Researcher: The target is an HI0074-family nucleotidyltransferase substrate binding protein from Eubacteriales, possibly a single domain of it: MKKYENFCKALGNLKIGTQLEPPYTIVEQTGIVGLFEICFEQSWKLMKELLELHGRHEASSGSPRQIIKIAFQSGMITDEDAWLELLEVRNLLAHTYSDEQTLDSIRKIKADFVSVFEKLKNEIDDNWLL

The starting nanobody, numbered sequentially along its chain, is: QVQLQESGGGLVQAGGSLRLSCTYSGQLFGSGYMGWFRQAPGKERETVATIKRHNGRTQYADAVKGRFTISRDNAKDTVYLEMNSLKPEDTAVYYCASLRNYDGELIPLNWGQGTQVTVSS

The predicted pose of the binder on its target:
């Protein structure tokens, strides 16, 4: 499945970027943030497609927030609050923000969000690929 | 709604062979695996074999290893159990199921109605 392969590649790239340690250069900060944004976009679009393929037709017109809700209701994700936090951080990073907000986001990406993406990858590999 | 339908059961002499089929209709929502189970009279239902739908990876109960083969044909929405060297101990109602992996444990989500396999001596 192409979207699954794309998500796995995006997650792999993000994991490489999160091996960097502070203090970060501006290029490193931008790189980690960009890799996270790509990984998030790939993840919710993958969930959308899989939910559609598995008969959840309401996913076809769903926003990222709606897809997260449907995925939680469907058991594809088990921690809805973690995914809503992912969405909040993605939305924060889409606007002008302070250096402190950027560094705080990177800390969350490294500490929590990579693990959340990894759980999704394993769940999809186990139960959702056709 | 998901429906699973088994076929291929019957009476066979010890040492004989049977092939069970399970055709499913509807969406196998979140079920990454299919499996065959059996229940002999007075006994608990037990796992016989499981198969991962995406890549065909299999697992077997020790009692059937080397004698039974699970396979799938995703294009036909069908799972098979090829049973060779049958023994009277294999006599049971055989059930097809769709399964989901919950943290390393395969949990059945949908069951077929079962097909009787009887192995006579």
């Amino acid at each position: 499945m192409k979207k699954y392969e794309n998500f796995c590649k995006a997650l792999g790239n993000l994991k490489i970027g999160t091996q960097l340690e502070p203090p970060y250069t501006i290029v490193e900060q931008t790189g980690i943030v960009g890799l996270f944004e790509i990984c998030f976009e790939q993840s919710w679009k993958l969930m959308k497609e899989l939910l559609e393929l598995h008969g959840r037709h309401e996913a076809s017109s769903g926003s990222p927030r709606q897809i997260i809700k449907i995925a939680f209701q469907s058991g594809m994700i088990t921690d809805e609050d973690a995914w809503l936090e992912l969405l909040e951080v993605r939305n924060l990073l889409a606007h002008t923000y302070s250096d402190e907000q950027t560094l705080d986001s990177i800390r969350k990406i490294k500490a929590d969000f990579v693990s959340v993406f990894e759980k999704l990858k394993n769940e999809i590999d186990d139960n959702w690929l056709l | 709604q998901v429906q699973l339908q088994e076929s291929g059961g019957g009476l066979v002499q010890a040492g004989g062979s049977l092939r069970l089929s399970c055709t499913y209709s509807g969406q196998l929502f979140g079920s990454g695996y299919m499996g065959w189970f059996r229940q002999a009279p007075g006994k608990e239902r037990e796992t016989v074999a499981t198969i991962k739908r995406h890549n065909g990876r299999t697992q077997y109960a020790d009692a059937v290893k080397g004698r039974f083969t699970i396979s799938r044909d995703n294009a036909k929405d069908t799972v098979y159990l090829e049973m060779n060297s049958l023994k009277p101990e294999d006599t049971a109602v055989y059930y097809c199921a769709s399964l989901r992996n919950y943290d390393g444990e395969l949990i059945p989500l949908n069951w077929g109605q079962g097909t009787q396999v009887t192995v006579s001596s």

Modeller: Every structure and binding effect here is computed rather than measured.

Researcher: The first design puts isoleucine in place of Phe29, in the binder's CDR1. The starting design has no reliable pose to show contacts. Is the interaction likely to be reinforced?

Modeller: No, it is predicted to stay about as it is. There is still no reliable pose, and the starting design remains the reference.

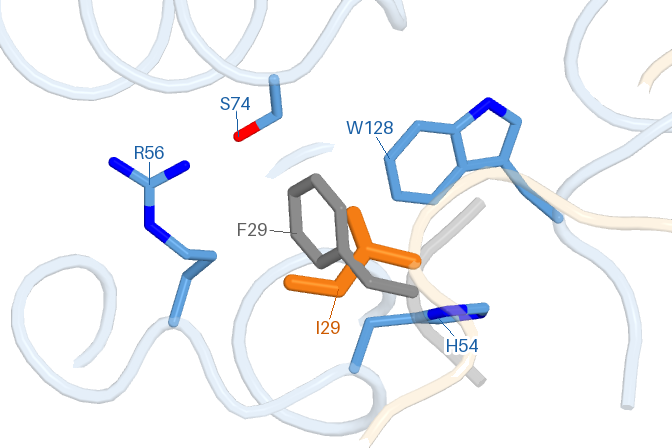
Isoleucine (orange) in place of Phe29 (gray), with target His54, Arg56, Ser74 and Trp128 (blue). The close-ups each come from a single predicted structure, whose polar contacts are dashed; the discussion ignores those that don't recur across predictions.

Researcher: Would isoleucine in place of Phe29 together with valine in place of Ser31, also in CDR1, improve our hit?

Modeller: Yes, a large predicted improvement, and this becomes the reference. A pose emerges with Ile29 against target Trp128 and Val31 grazing target Asn127. Since isoleucine alone changes little, valine appears to tip the balance, perhaps by shaping the loop. Whether it needs Ile29 is unknown.

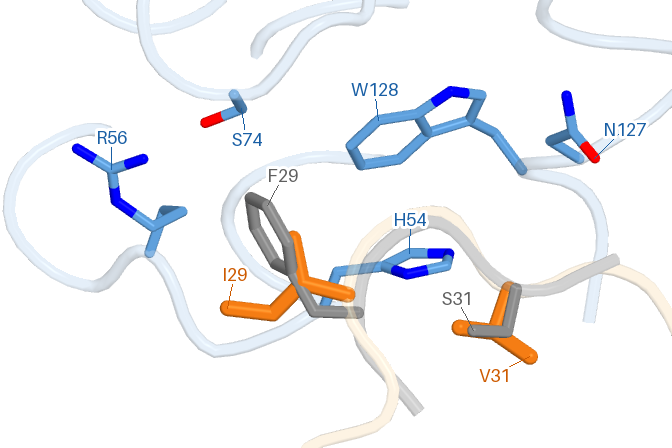
Isoleucine in place of Phe29 and valine in place of Ser31, with target His54, Arg56, Ser74, Asn127 and Trp128.

Researcher: Gly32 in CDR1 brushes target Asp126 and Asn127. What is the binding consequence of asparagine in its place?

Modeller: Reduced binding is predicted, so the reference stands. Asn32 rests against target Asn127 and hydrogen-bonds to the backbone of target Leu129, but binder Arg100 loses its hydrogen bond to the backbone of target Gly75. The local gain may disturb the fit elsewhere.

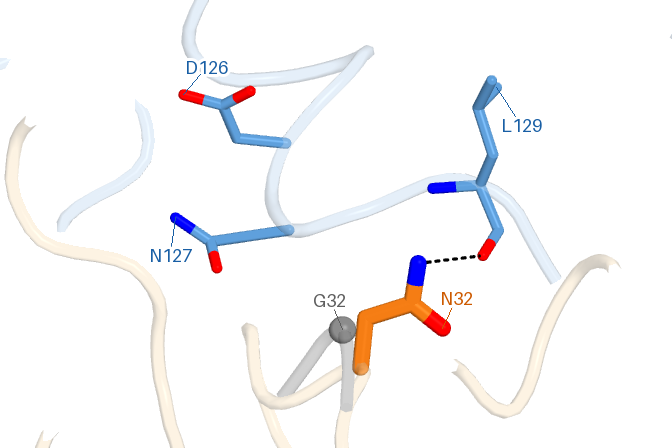
Asparagine in place of Gly32, with target Asp126, Asn127 and Leu129.

Researcher: Is proline in place of that same Gly32 an upgrade?

Modeller: Yes, a predicted upgrade, and the new reference. Pro32 sits against target Asn127. The backbone of binder Asp103 gains a hydrogen bond to target Asp126, though their negative charges now lie close. Hydrogen bonds from binder Gly30 to target His54 and from binder Lys52 to the target's Asp125 backbone disappear, as does packing of binder His54 against target Leu130. Proline's compact ring may stiffen the loop enough to outweigh these losses.

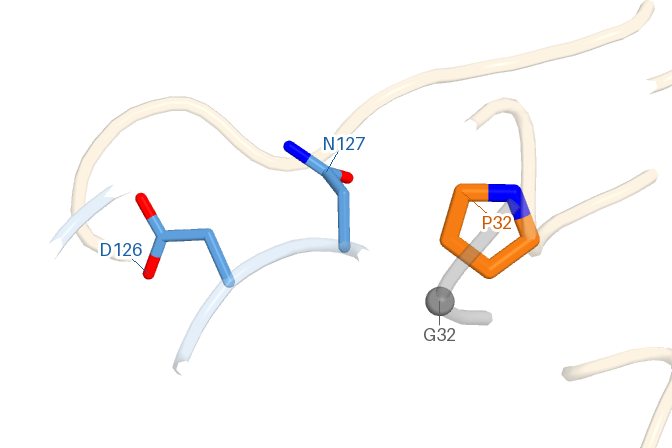
Proline in place of Gly32, with target Asp126 and Asn127.

Researcher: Asn101 in CDR3 lies against target Asp126, and its backbone hydrogen-bonds to target Asn127. Is lysine in its place likely to reinforce the interaction?

Modeller: Yes, reinforcement is predicted, and Lys101 joins the reference. It keeps those contacts, the backbone of binder Gly104 gains a hydrogen bond to Asp126, and binder Asp103 no longer holds its charge near that aspartate. A positive side chain plausibly suits this acidic patch, although no salt bridge appears for it.

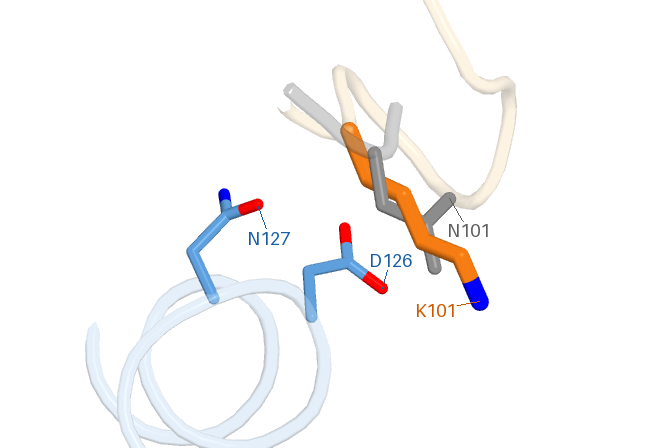
Lysine in place of Asn101, with target Asp126 and Asn127.

Researcher: In CDR1, Gly30 skims target Asn127 and Trp128, while Tyr33 skims Asp126 and Asn127. Would leucine in place of Gly30 plus asparagine in place of Tyr33 improve our hit?

Modeller: No, a large predicted setback, leaving no dependable pose. Leucine may crowd a tight turn, or the tyrosine ring may support the loops, but the mutations cannot be judged separately.

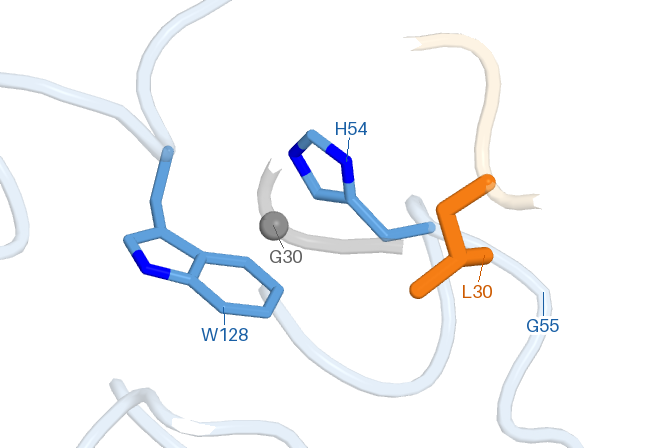
Leucine in place of Gly30, overlaid on the reference pose, with target His54, Gly55 and Trp128.

Researcher: Arg100 in CDR3 forms a salt bridge with target Glu123 and leans on target Asn127. How does threonine in its place affect binding?

Modeller: Predicted binding is greatly reduced, and the binder has no clear placement. Short, neutral threonine cannot make that salt bridge, which probably anchors the loop to the target's helix.

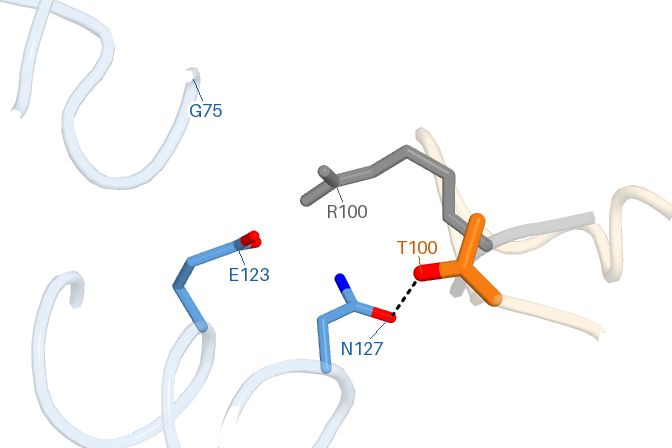
Threonine in place of Arg100, with target Gly75, Glu123 and Asn127.

Researcher: Is phenylalanine in place of that salt-bridging Arg100, with glutamate in place of the lightly engaged Tyr33, an upgrade?

Modeller: No, a steep predicted downgrade, again without a trustworthy pose. Losing arginine could be enough, judging from threonine. Glutamate might also repel target Asp126, but its share is unknown.

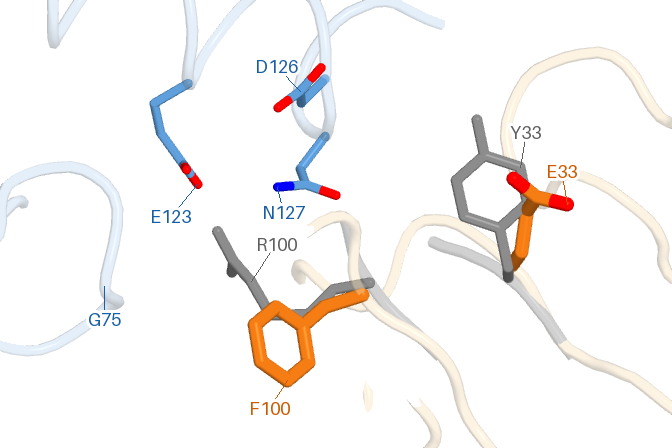
Phenylalanine in place of Arg100 and glutamate in place of Tyr33, overlaid on the reference pose, with target Gly75, Glu123, Asp126 and Asn127.

Researcher: Like Tyr33, Asp103 in CDR3 only grazes target Asp126. Is leucine in place of Tyr33 with asparagine in place of Asp103 likely to reinforce the interaction?

Modeller: No, it is predicted to be severely undermined. The Asn103 backbone hydrogen-bonds to Asp126, but Leu33 makes no lasting contact, and binder Lys52 loses its hydrogen bond to the target's Leu129 backbone. Either mutation might shift the loops.

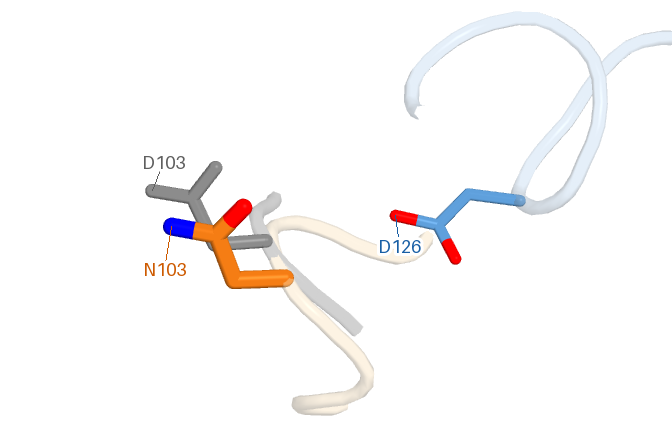
Asparagine in place of Asp103, with target Asp126.

Researcher: The binder's His54, in CDR2, rests on target Leu130 in the current reference. Would tyrosine in its place, plus lysine in place of Tyr33, improve our hit?

Modeller: No, a predicted setback. Tyr54 meets both Leu130 and the target's own His54, but Lys33 finds no stable partner, and binder Gly104 loses its hydrogen bond to target Asp126. The added packing apparently fails to repay the losses, though neither mutation is isolated.

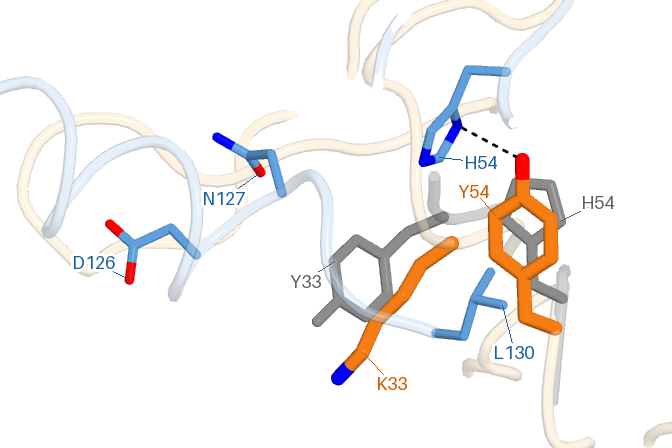
Tyrosine in place of binder His54 and lysine in place of Tyr33, with target His54, Asp126, Asn127 and Leu130.

Researcher: Asn55 in CDR2 just reaches target Leu130. What does tyrosine in its place do to binding?

Modeller: Predicted binding is reduced. Tyr55 makes fuller contact with Leu130, so the contacts do not explain the decline.

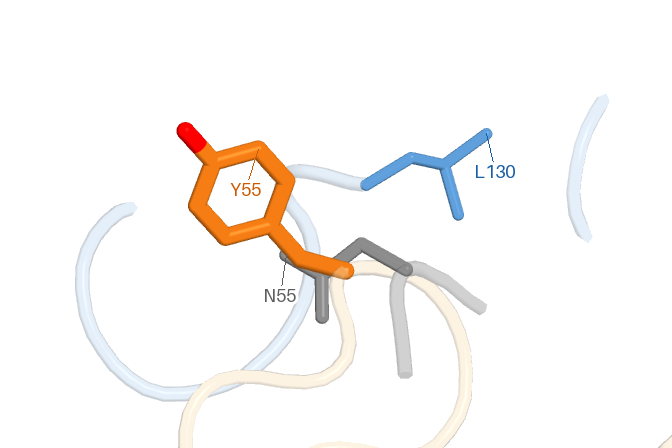
Tyrosine in place of Asn55, with target Leu130.

Researcher: Back in CDR1, where both residues brush target Asn127, is arginine in place of Gly30 with lysine in place of Tyr33 an upgrade?

Modeller: No, a major predicted downgrade, with no settled pose. As with the leucine and asparagine pair, bulk at position 30 or loss of the ring at 33 could be responsible.

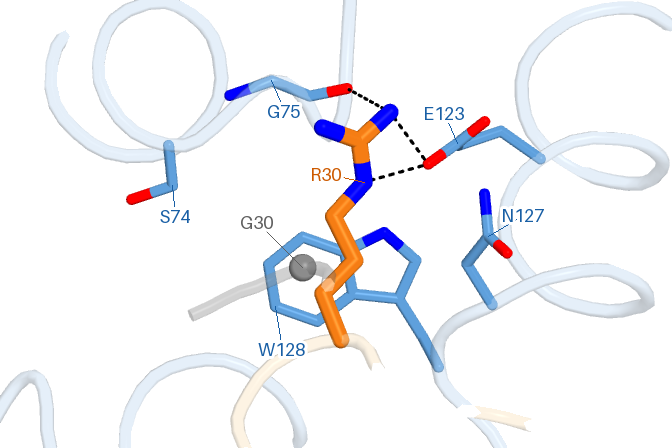
Arginine in place of Gly30, with target Ser74, Gly75, Glu123, Asn127 and Trp128.

Researcher: Lys52 in CDR2 hydrogen-bonds to the backbone of target Leu129. Is glycine in its place likely to reinforce the interaction?

Modeller: No, it is expected to undermine it. Gly52 has no persistent target contact, presumably because reaching that backbone takes a long side chain that can donate a hydrogen bond.

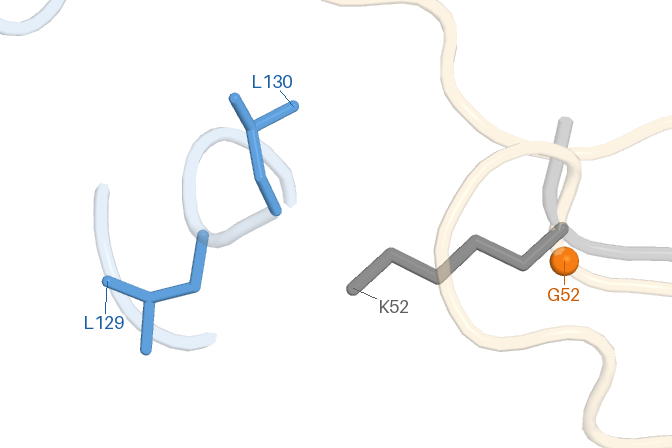
Glycine in place of Lys52, with target Leu129 and Leu130.

Researcher: Binder Pro32 sits against target Asn127. Would leucine in its place improve our hit?

Modeller: No, a large predicted setback, and the pose becomes uncertain. With proline ahead of glycine, and asparagine and leucine both unfavorable, this position seems to want compactness and a restrained backbone.

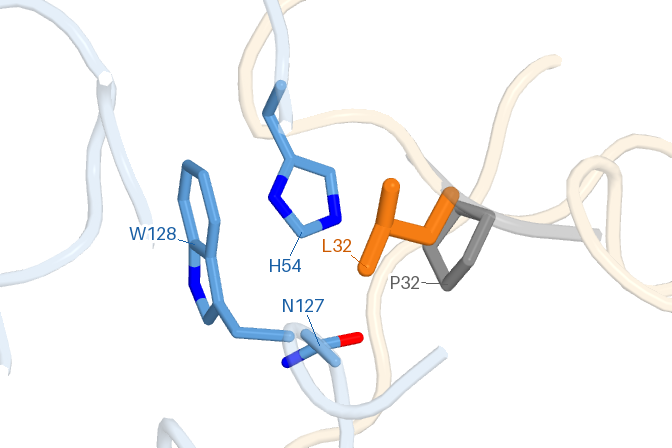
Leucine in place of Pro32, with target His54, Asn127 and Trp128.

Researcher: The backbone of Gly104, in CDR3, hydrogen-bonds to target Asp126. What is the binding consequence of asparagine in its place?

Modeller: Sharply reduced binding is predicted. Asn104 keeps no regular contact with the target. Glycine may allow a backbone shape or close approach that the hydrogen bond requires.

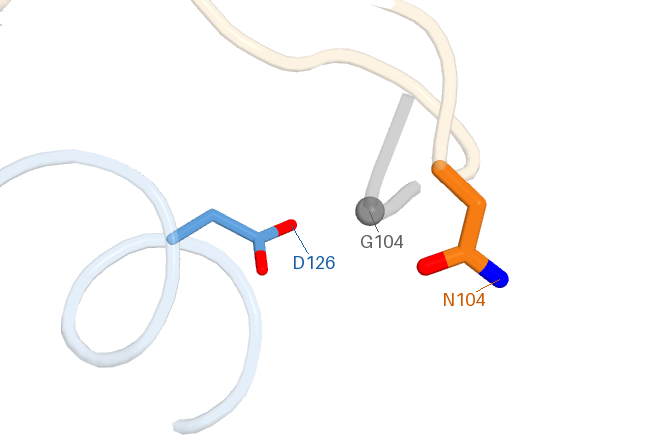
Asparagine in place of Gly104, with target Asp126.

Researcher: Which design is best overall?

Modeller: The one carrying Ile29, Val31, Pro32 and Lys101. It has a confidently modelled interface and is predicted to bind far better than the start: QVQLQESGGGLVQAGGSLRLSCTYSGQLIGVPYMGWFRQAPGKERETVATIKRHNGRTQYADAVKGRFTISRDNAKDTVYLEMNSLKPEDTAVYYCASLRKYDGELIPLNWGQGTQVTVSS

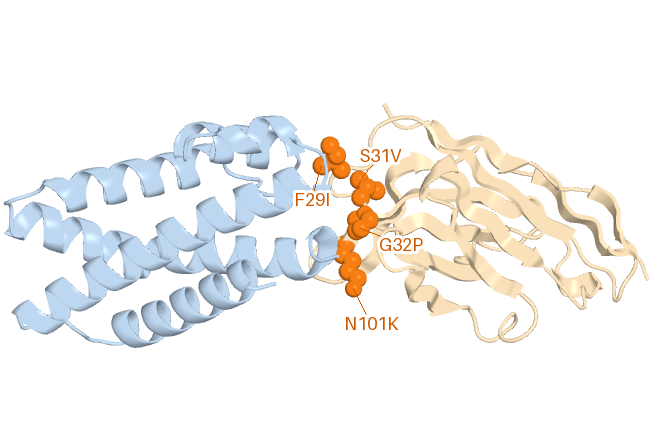
The whole final complex, with the target pale blue, the binder pale orange and side chains that differ from the start as orange spheres.

Researcher: What does this target want from a binder?

Modeller: The predictions favor gripping the target from Glu123 to Leu130, where a helix gives way to a loop. In CDR3, they favor long positive side chains, with Arg100 pairing with target Glu123 and Lys101 lying against target Asp126, plus Gly104 for its backbone hydrogen bond. In CDR1, they favor hydrophobic Ile29 against target Arg56 and Trp128, accompanied by Val31, and compact Pro32 against target Asn127. In CDR2, they favor Lys52 reaching the target's Leu129 backbone, while the His54 ring rests on target Leu130.

They argue against removing Arg100 or Lys52, bulkier residues at 32 or 104, and tyrosine at 55. Keeping Gly30 and Tyr33 is prudent, since every design replacing them fares worse, although neither is changed alone. Extra contact at one position does not guarantee better predicted binding.